User: The target is diphosphoinositol pentakisphosphate kinase 2.

Target sequence: MQYLIQDRREVYSILQAEGILLPRYAILNRDPNNPKECSLIEGEDHVEVNGEVFQKPFVEKPVSAEDHNVYIYYPTSAGGGSQRLFRKIGSRSSVYSPESNVRKTGSYIYEEFMPTDGTDVKGLYSGSRLCPC

Starting minibinder sequence: SINFSVSEHIQYTIEIIDDYLRDPSLVKNITFDHMGKKSRRQMRKLFTILARAAGLFKELRFLINKL

All structures and binding changes discussed here are computational predictions, not experimental observations.

How does the binder fare with Glu15His and Leu50Tyr?

Reply: This variant ranks far lower than the start, which remains the current lead. Originally, binder Glu15 lies against target His68 and Arg87, and binder Leu50 against target Val11 and Leu15. The variant cannot be placed reliably, so its contacts are unknown. Tyrosine may crowd that hydrophobic patch, but neither substitution can be blamed individually.

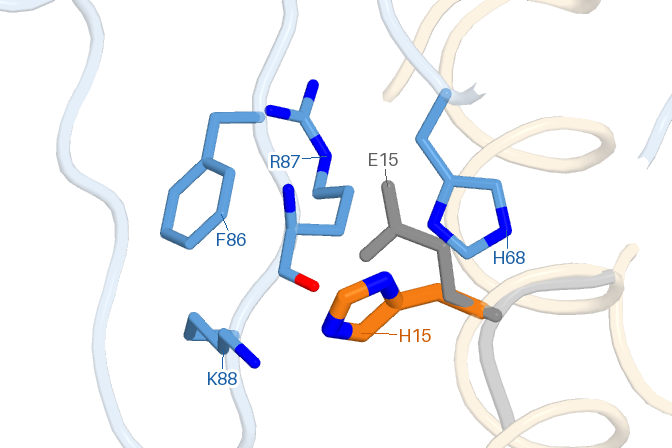
Glu15His overlaid on the earlier pose near target His68, Phe86, Arg87 and Lys88, with the old side chain gray, the new one orange and target residues blue. These views use one predicted model apiece and draw its polar contacts as dashes; some don't hold up in repeat predictions, and the text doesn't count them.

User: What about His9Tyr?

Reply: It scores level with the current lead and is not kept. In the binder's first helix, His9 touches and hydrogen-bonds to target Thr116. Tyrosine keeps the contact without the bond, suggesting that the bond is dispensable or offset by new packing elsewhere.

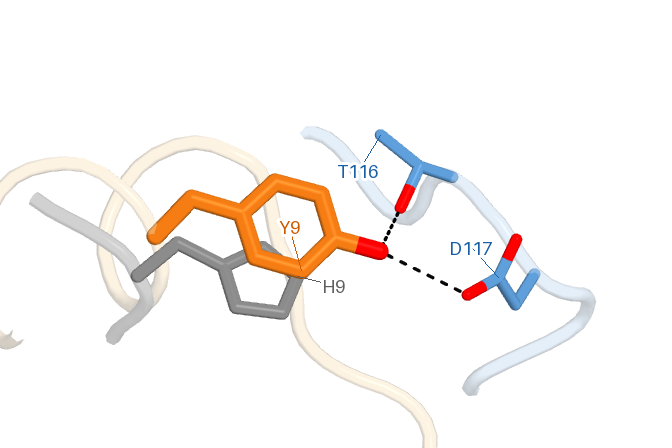
His9Tyr beside target Thr116 and Asp117.

User: And Glu15Asn with Ala53Leu?

Reply: Predicted binding is about the same, so the lead stands. Asn15 keeps contact with target Arg87 but loses His68. In the binder's third helix, Leu53 reaches target Leu4 and Ile5 as well as Ile14, which alanine already touches. The pose shifts, however, and binder Asp18 loses its hydrogen bond to target His68, so gains and losses may cancel.

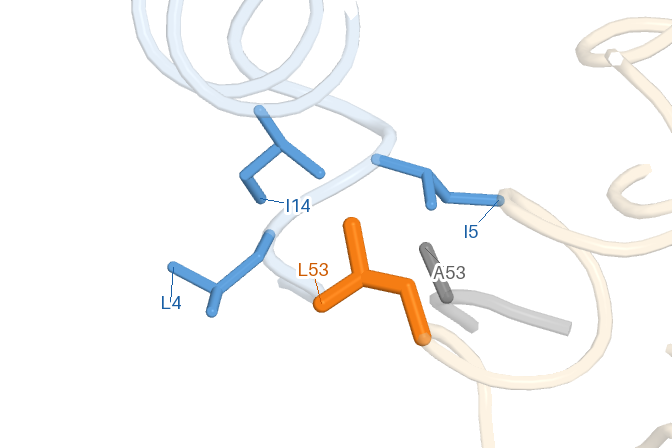
Ala53Leu with target Leu4, Ile5 and Ile14.

User: What do Asp18Ser, Asp19Ser and Ile30Leu do together?

Reply: They leave the ranking essentially unchanged and are set aside. Ser18 gives up aspartate's hydrogen bond to target His68 and only grazes target Ile5. Ser19 brushes target Ile89, where aspartate has no lasting partner, while Leu30 loosens the binder loop's contact with that same residue.

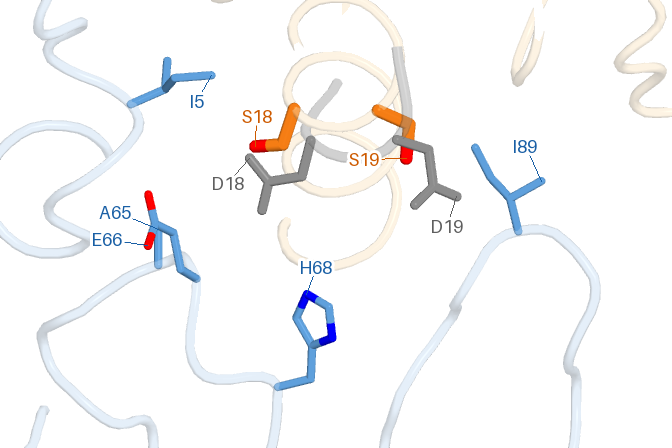
Asp18Ser and Asp19Ser near target Ile5, Ala65, Glu66, His68 and Ile89.

User: How about Asp18Thr?

Reply: It is predicted to improve binding and becomes the current lead. Threonine preserves the hydrogen bond to target His68 and adds packing against target Ala65 and Glu66. Since the serine-containing variant also removes the charge without benefit, the gain plausibly comes from engaging this loop more fully. Elsewhere, binder Lys38 gains a salt bridge to target Asp117.

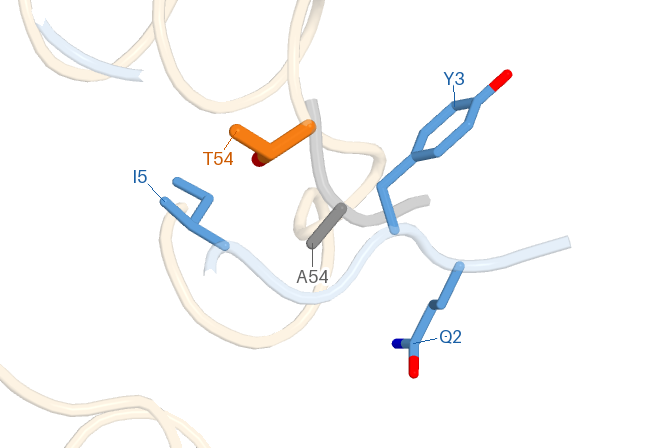
Ala54Thr near target Gln2, Tyr3 and Ile5.

User: And Thr18Gln?

Reply: The order above needs a correction first: the variant combining His9Phe, Ile17Pro and Ala54Thr comes before Asp18Thr. It scores far below the start, the lead at that point, and is dropped. Binder His9 originally bonds to target Thr116, while binder Ile17 and Ala54 meet target Ile5. No reliable pose emerges afterward. Proline could disrupt the first helix, though its effect is not isolated.

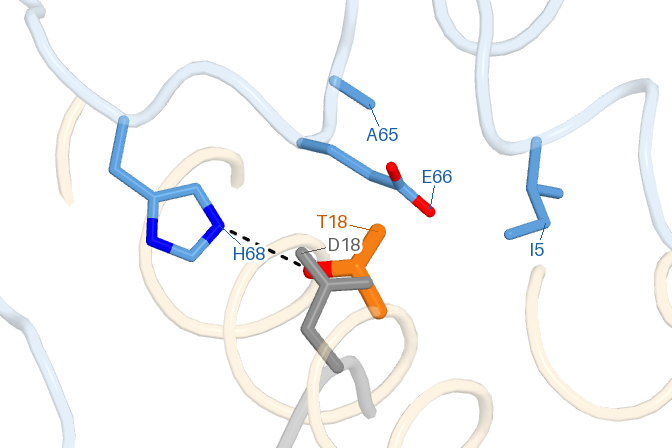
Asp18Thr with target Ile5, Ala65, Glu66 and His68.

User: How does Thr18Gln compare with the threonine lead, then?

Reply: It ranks about equally, so threonine stays. Glutamine retains the hydrogen bond to target His68 and replaces threonine's packing with bonds to target Gln6 and the Ala65 backbone. Either side chain seems able to engage this loop.

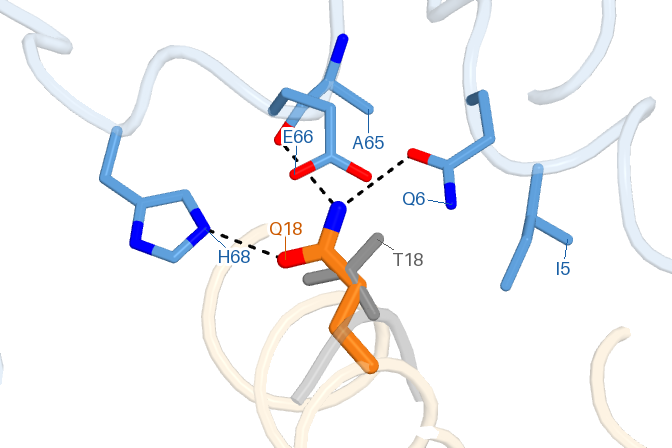
Thr18Gln among target Ile5, Gln6, Ala65, Glu66 and His68.

User: What happens with Leu46Ile?

Reply: It outperforms the current lead in silico and replaces it. Both side chains rest on target Leu15 and Ile20, so local contacts do not explain the gain. The pose shifts, bringing binder Glu8 against target Leu124 and Tyr125 while binder Phe4 loses a backbone hydrogen bond to target Thr116. Isoleucine's branching may seat the third helix differently.

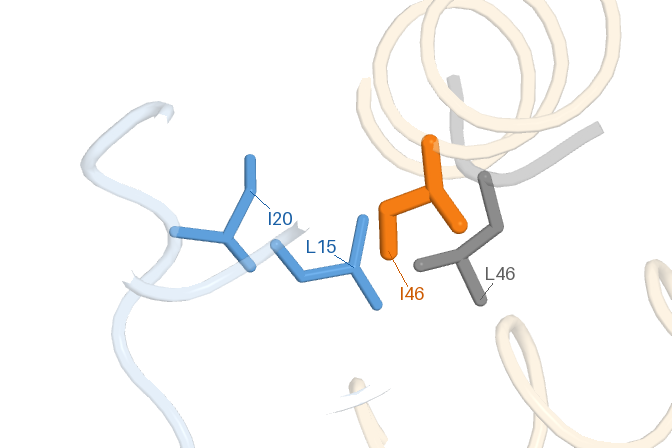
Leu46Ile beside target Leu15 and Ile20.

User: What about Glu15His with Ile46Leu?

Reply: The pair is predicted to impair binding and is not kept. In the current lead, Glu15 forms salt bridges with target Arg87 and Arg92; histidine trades these for a hydrogen bond and packing with target His68. Leu46 still meets target Leu15 and Ile20, but reverses the preceding favorable substitution, so histidine need not be the cause.

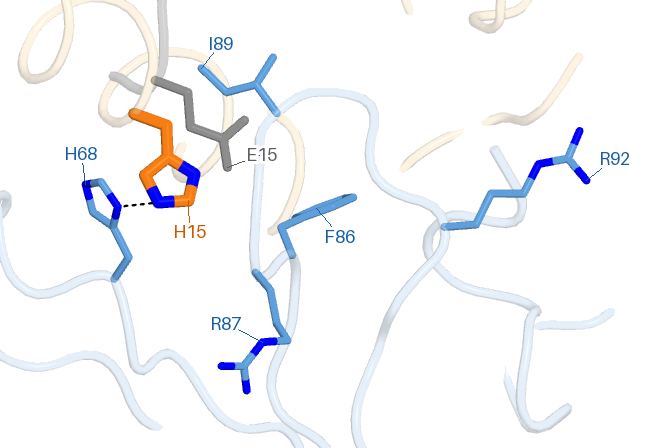
Glu15His with target His68, Phe86, Arg87, Ile89 and Arg92.

User: How does Tyr12Arg fare?

Reply: Expected affinity hardly moves, and tyrosine stays. Binder Tyr12 leans on target Arg92, whereas arginine puts a positive charge near target Arg87. That could be repulsive, but a flexible side chain may accommodate it.

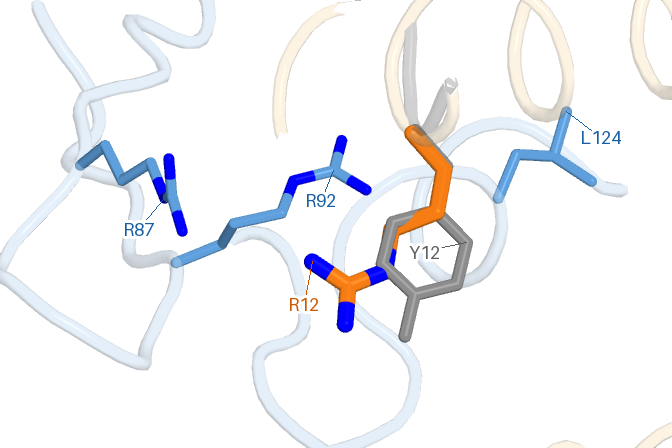
Tyr12Arg near target Arg87, Arg92 and Leu124.

User: And Leu50Met with Ala54Met?

Reply: This variant ties roughly with the current lead, which remains. Met50 adds target Ile14 to leucine's partners, Val11 and Leu15. Met54 extends from target Ile5 to Tyr3 and Leu4 but loses a backbone hydrogen bond to target Gln2. The pose also shifts, and lost contacts at binder Ser5 and Glu8 may offset the added packing.

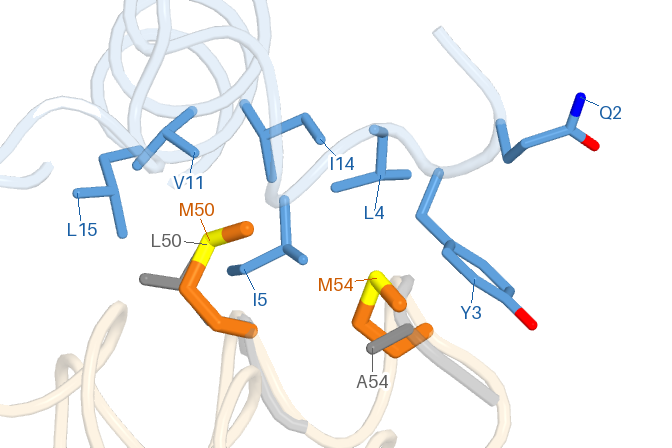
Leu50Met and Ala54Met with target Gln2, Tyr3, Leu4, Ile5, Val11, Ile14 and Leu15.

User: What does Asp19Gln do?

Reply: It makes no clear difference to predicted binding and is not adopted. A salt bridge to target Arg87 gives way to packing against target Ile89, apparently an even exchange.

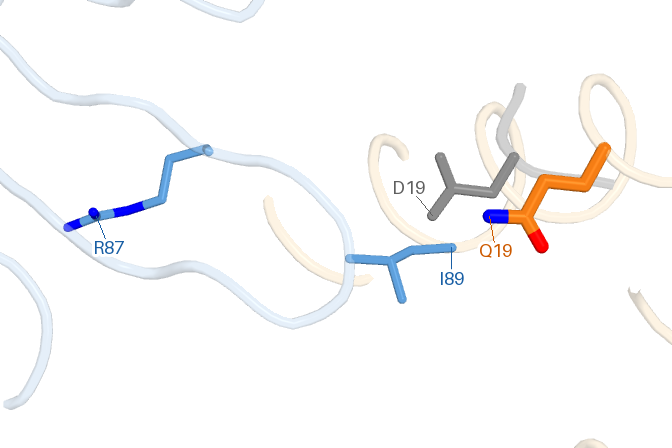
Asp19Gln beside target Arg87 and Ile89.

User: How about Gln11Asp with Lys45Arg?

Reply: Together they are expected to enhance affinity, and both enter the current lead. Gln11 hydrogen-bonds to target Arg8, whereas Asp11 forms salt bridges with target Arg8 and Lys61. Arg45 keeps lysine's contact with target Ile20 and adds a hydrogen bond to the target's Glu18 backbone. A carboxylate suits that basic site, and arginine offers a far-reaching donor, but their contributions cannot be separated.

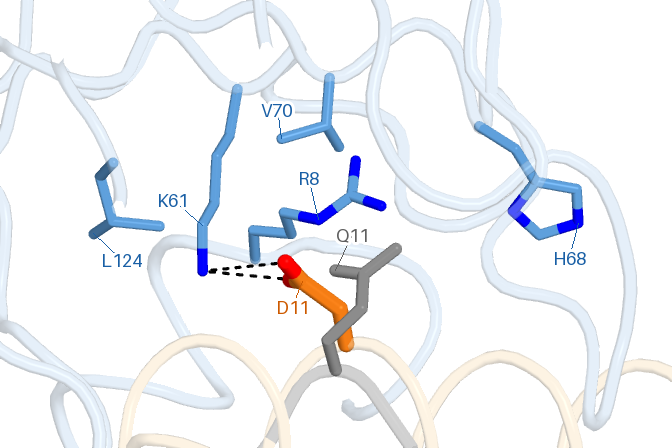
Gln11Asp among target Arg8, Lys61, His68, Val70 and Leu124.

User: And Ile49Val?

Reply: It scores about the same, so isoleucine stays. The smaller valine still touches target Leu15 and Glu18 but no longer reaches Ile20, suggesting that this particular contact matters little.

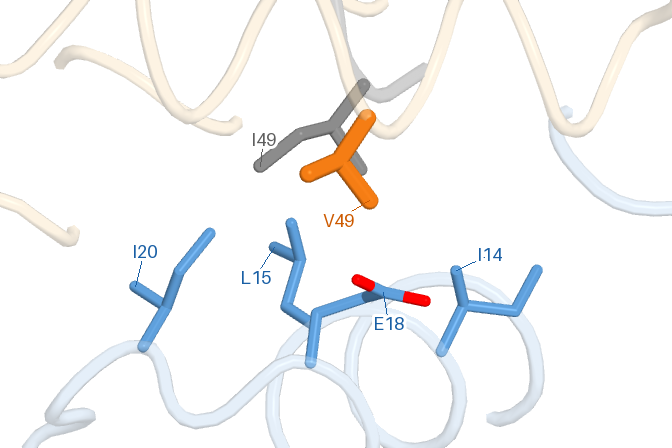
Ile49Val with target Ile14, Leu15, Glu18 and Ile20.

User: What happens with Ile14Val and Glu15Asp?

Reply: The ranking holds steady, and neither is carried forward. Binder Val14 retains target Val11 but lets go of Arg8 and Ala65. Asp15 hydrogen-bonds to target His68, losing glutamate's contacts with target Lys88 and Ile89. Shortening both side chains appears tolerable.

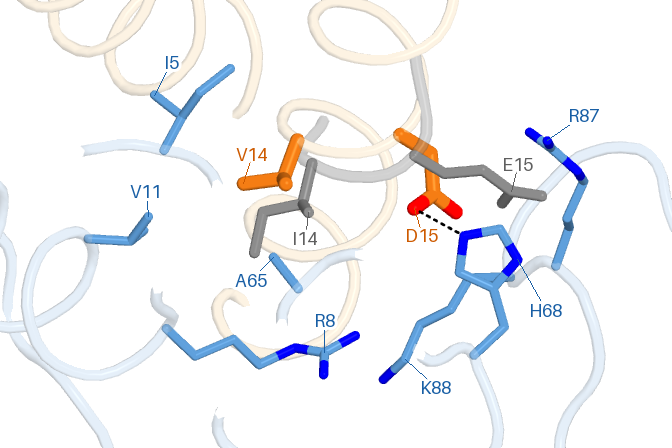
Glu15Asp and Ile14Val near target Ile5, Arg8, Val11, Ala65, His68, Arg87 and Lys88.

User: What about Arg22Glu with Ile49Arg?

Reply: They perform much like the current lead in silico, so it stands. Binder position 22 has no persistent partner either way. Arg49 gains a salt bridge to target Glu18 but loses target Leu15, perhaps balancing charge pairing against hydrophobic packing.

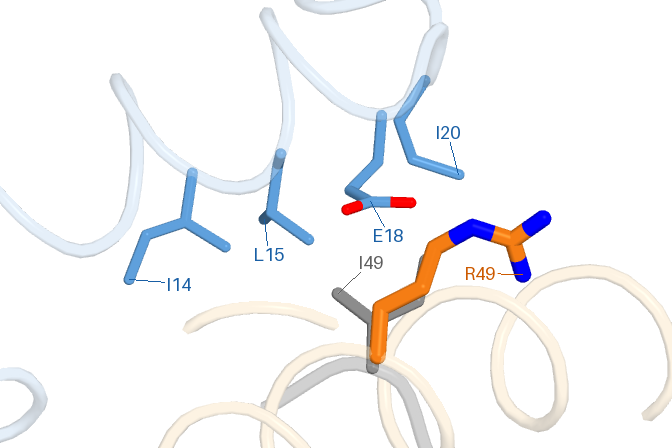
Ile49Arg beside target Ile14, Leu15, Glu18 and Ile20.

User: How do Phe4Tyr, Thr18Gln and Gly36Ser fare?

Reply: This variant ranks higher and becomes the current lead. Gln18 exchanges threonine's contact with target Glu66 for hydrogen bonds to target His68 and the Ala65 backbone. In the binder's loops, Phe4 only skims target Thr116, while Tyr4, Gly36 and Ser36 make no lasting target contact. Thr18Gln alone is neutral in an earlier lead, so the contacts do not settle the source of the gain.

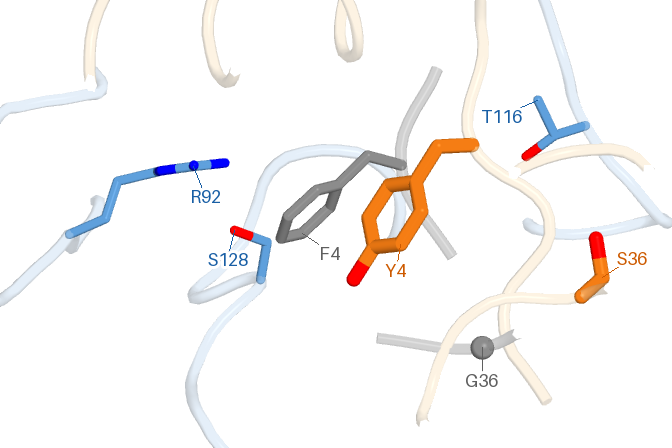
Phe4Tyr and Gly36Ser with target Arg92, Thr116 and Ser128.

User: And Tyr12Trp with Arg22Lys?

Reply: Predicted affinity is similar, and the lead is unchanged. Binder Tyr12 only grazes target Arg92, while tryptophan lies against both Arg92 and Pro132. Binder position 22 stays unengaged. The larger ring's added contact brings no evident advantage.

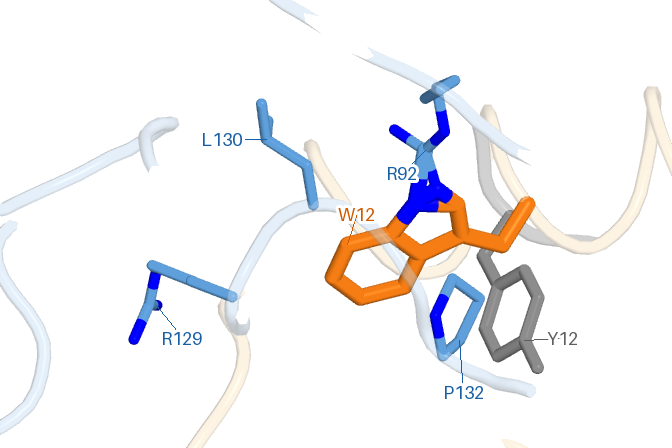
Tyr12Trp near target Arg92, Arg129, Leu130 and Pro132.

User: What about Tyr4Ser with Glu15Tyr?

Reply: The pair ranks alongside the current lead and is not kept. Ser4 lightly touches target Thr116 and Thr119, where tyrosine has no steady partner. Tyr15 gives up salt bridges to target Arg87 and Arg92, but rests against His68 and Arg87 and hydrogen-bonds to Arg8 and Arg87, which may compensate.

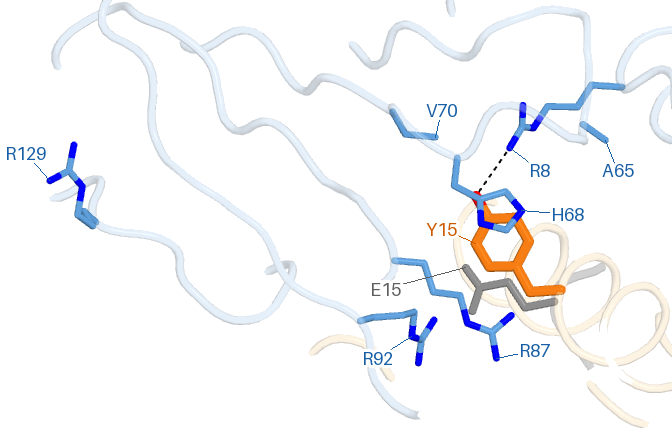
Glu15Tyr among target Arg8, Ala65, His68, Val70, Arg87, Arg92 and Arg129.

User: Which design is best overall?

Reply: It is the current lead, which ranks far higher than the start and has a confidently predicted interface. It carries Phe4Tyr, Gln11Asp, Asp18Gln, Gly36Ser, Lys45Arg and Leu46Ile.

Final sequence: SINYSVSEHIDYTIEIIQDYLRDPSLVKNITFDHMSKKSRRQMRRIFTILARAAGLFKELRFLINKL

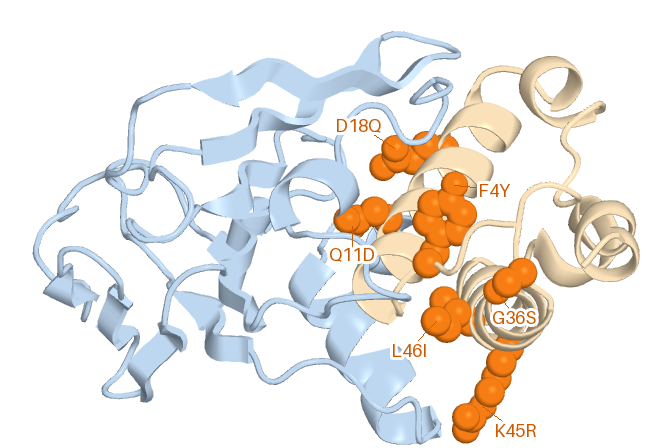
The whole final complex, with the target pale blue, the binder pale orange and side chains that differ from the start as orange spheres.

User: What does this target want from a binder?

Reply: The predictions favor hydrophobic packing bordered by matched polar groups. Binder Ile10, Ile14, Ile17, Ile46, Ile49, Leu50 and Ala53 cover the target surface around Ile5, Val11, Ile14, Leu15 and Ile20, with isoleucine preferred over leucine at binder position 46.

They also favor threonine or glutamine at binder position 18, facing target Ala65 and His68. Binder Asp11, facing target Arg8 and Lys61, is favored in combination with binder Arg45, facing the target's Glu18 backbone. Acidic residues at binder positions 15 and 19 complement target Arg87, although both positions accept alternatives, as do 12 and 49.

Extra bulk or contact alone does not reliably improve predicted binding. Proline within the first helix, tyrosine at 50 and histidine at 15 are best avoided, with the caveat that each underperforms only in variants carrying other substitutions.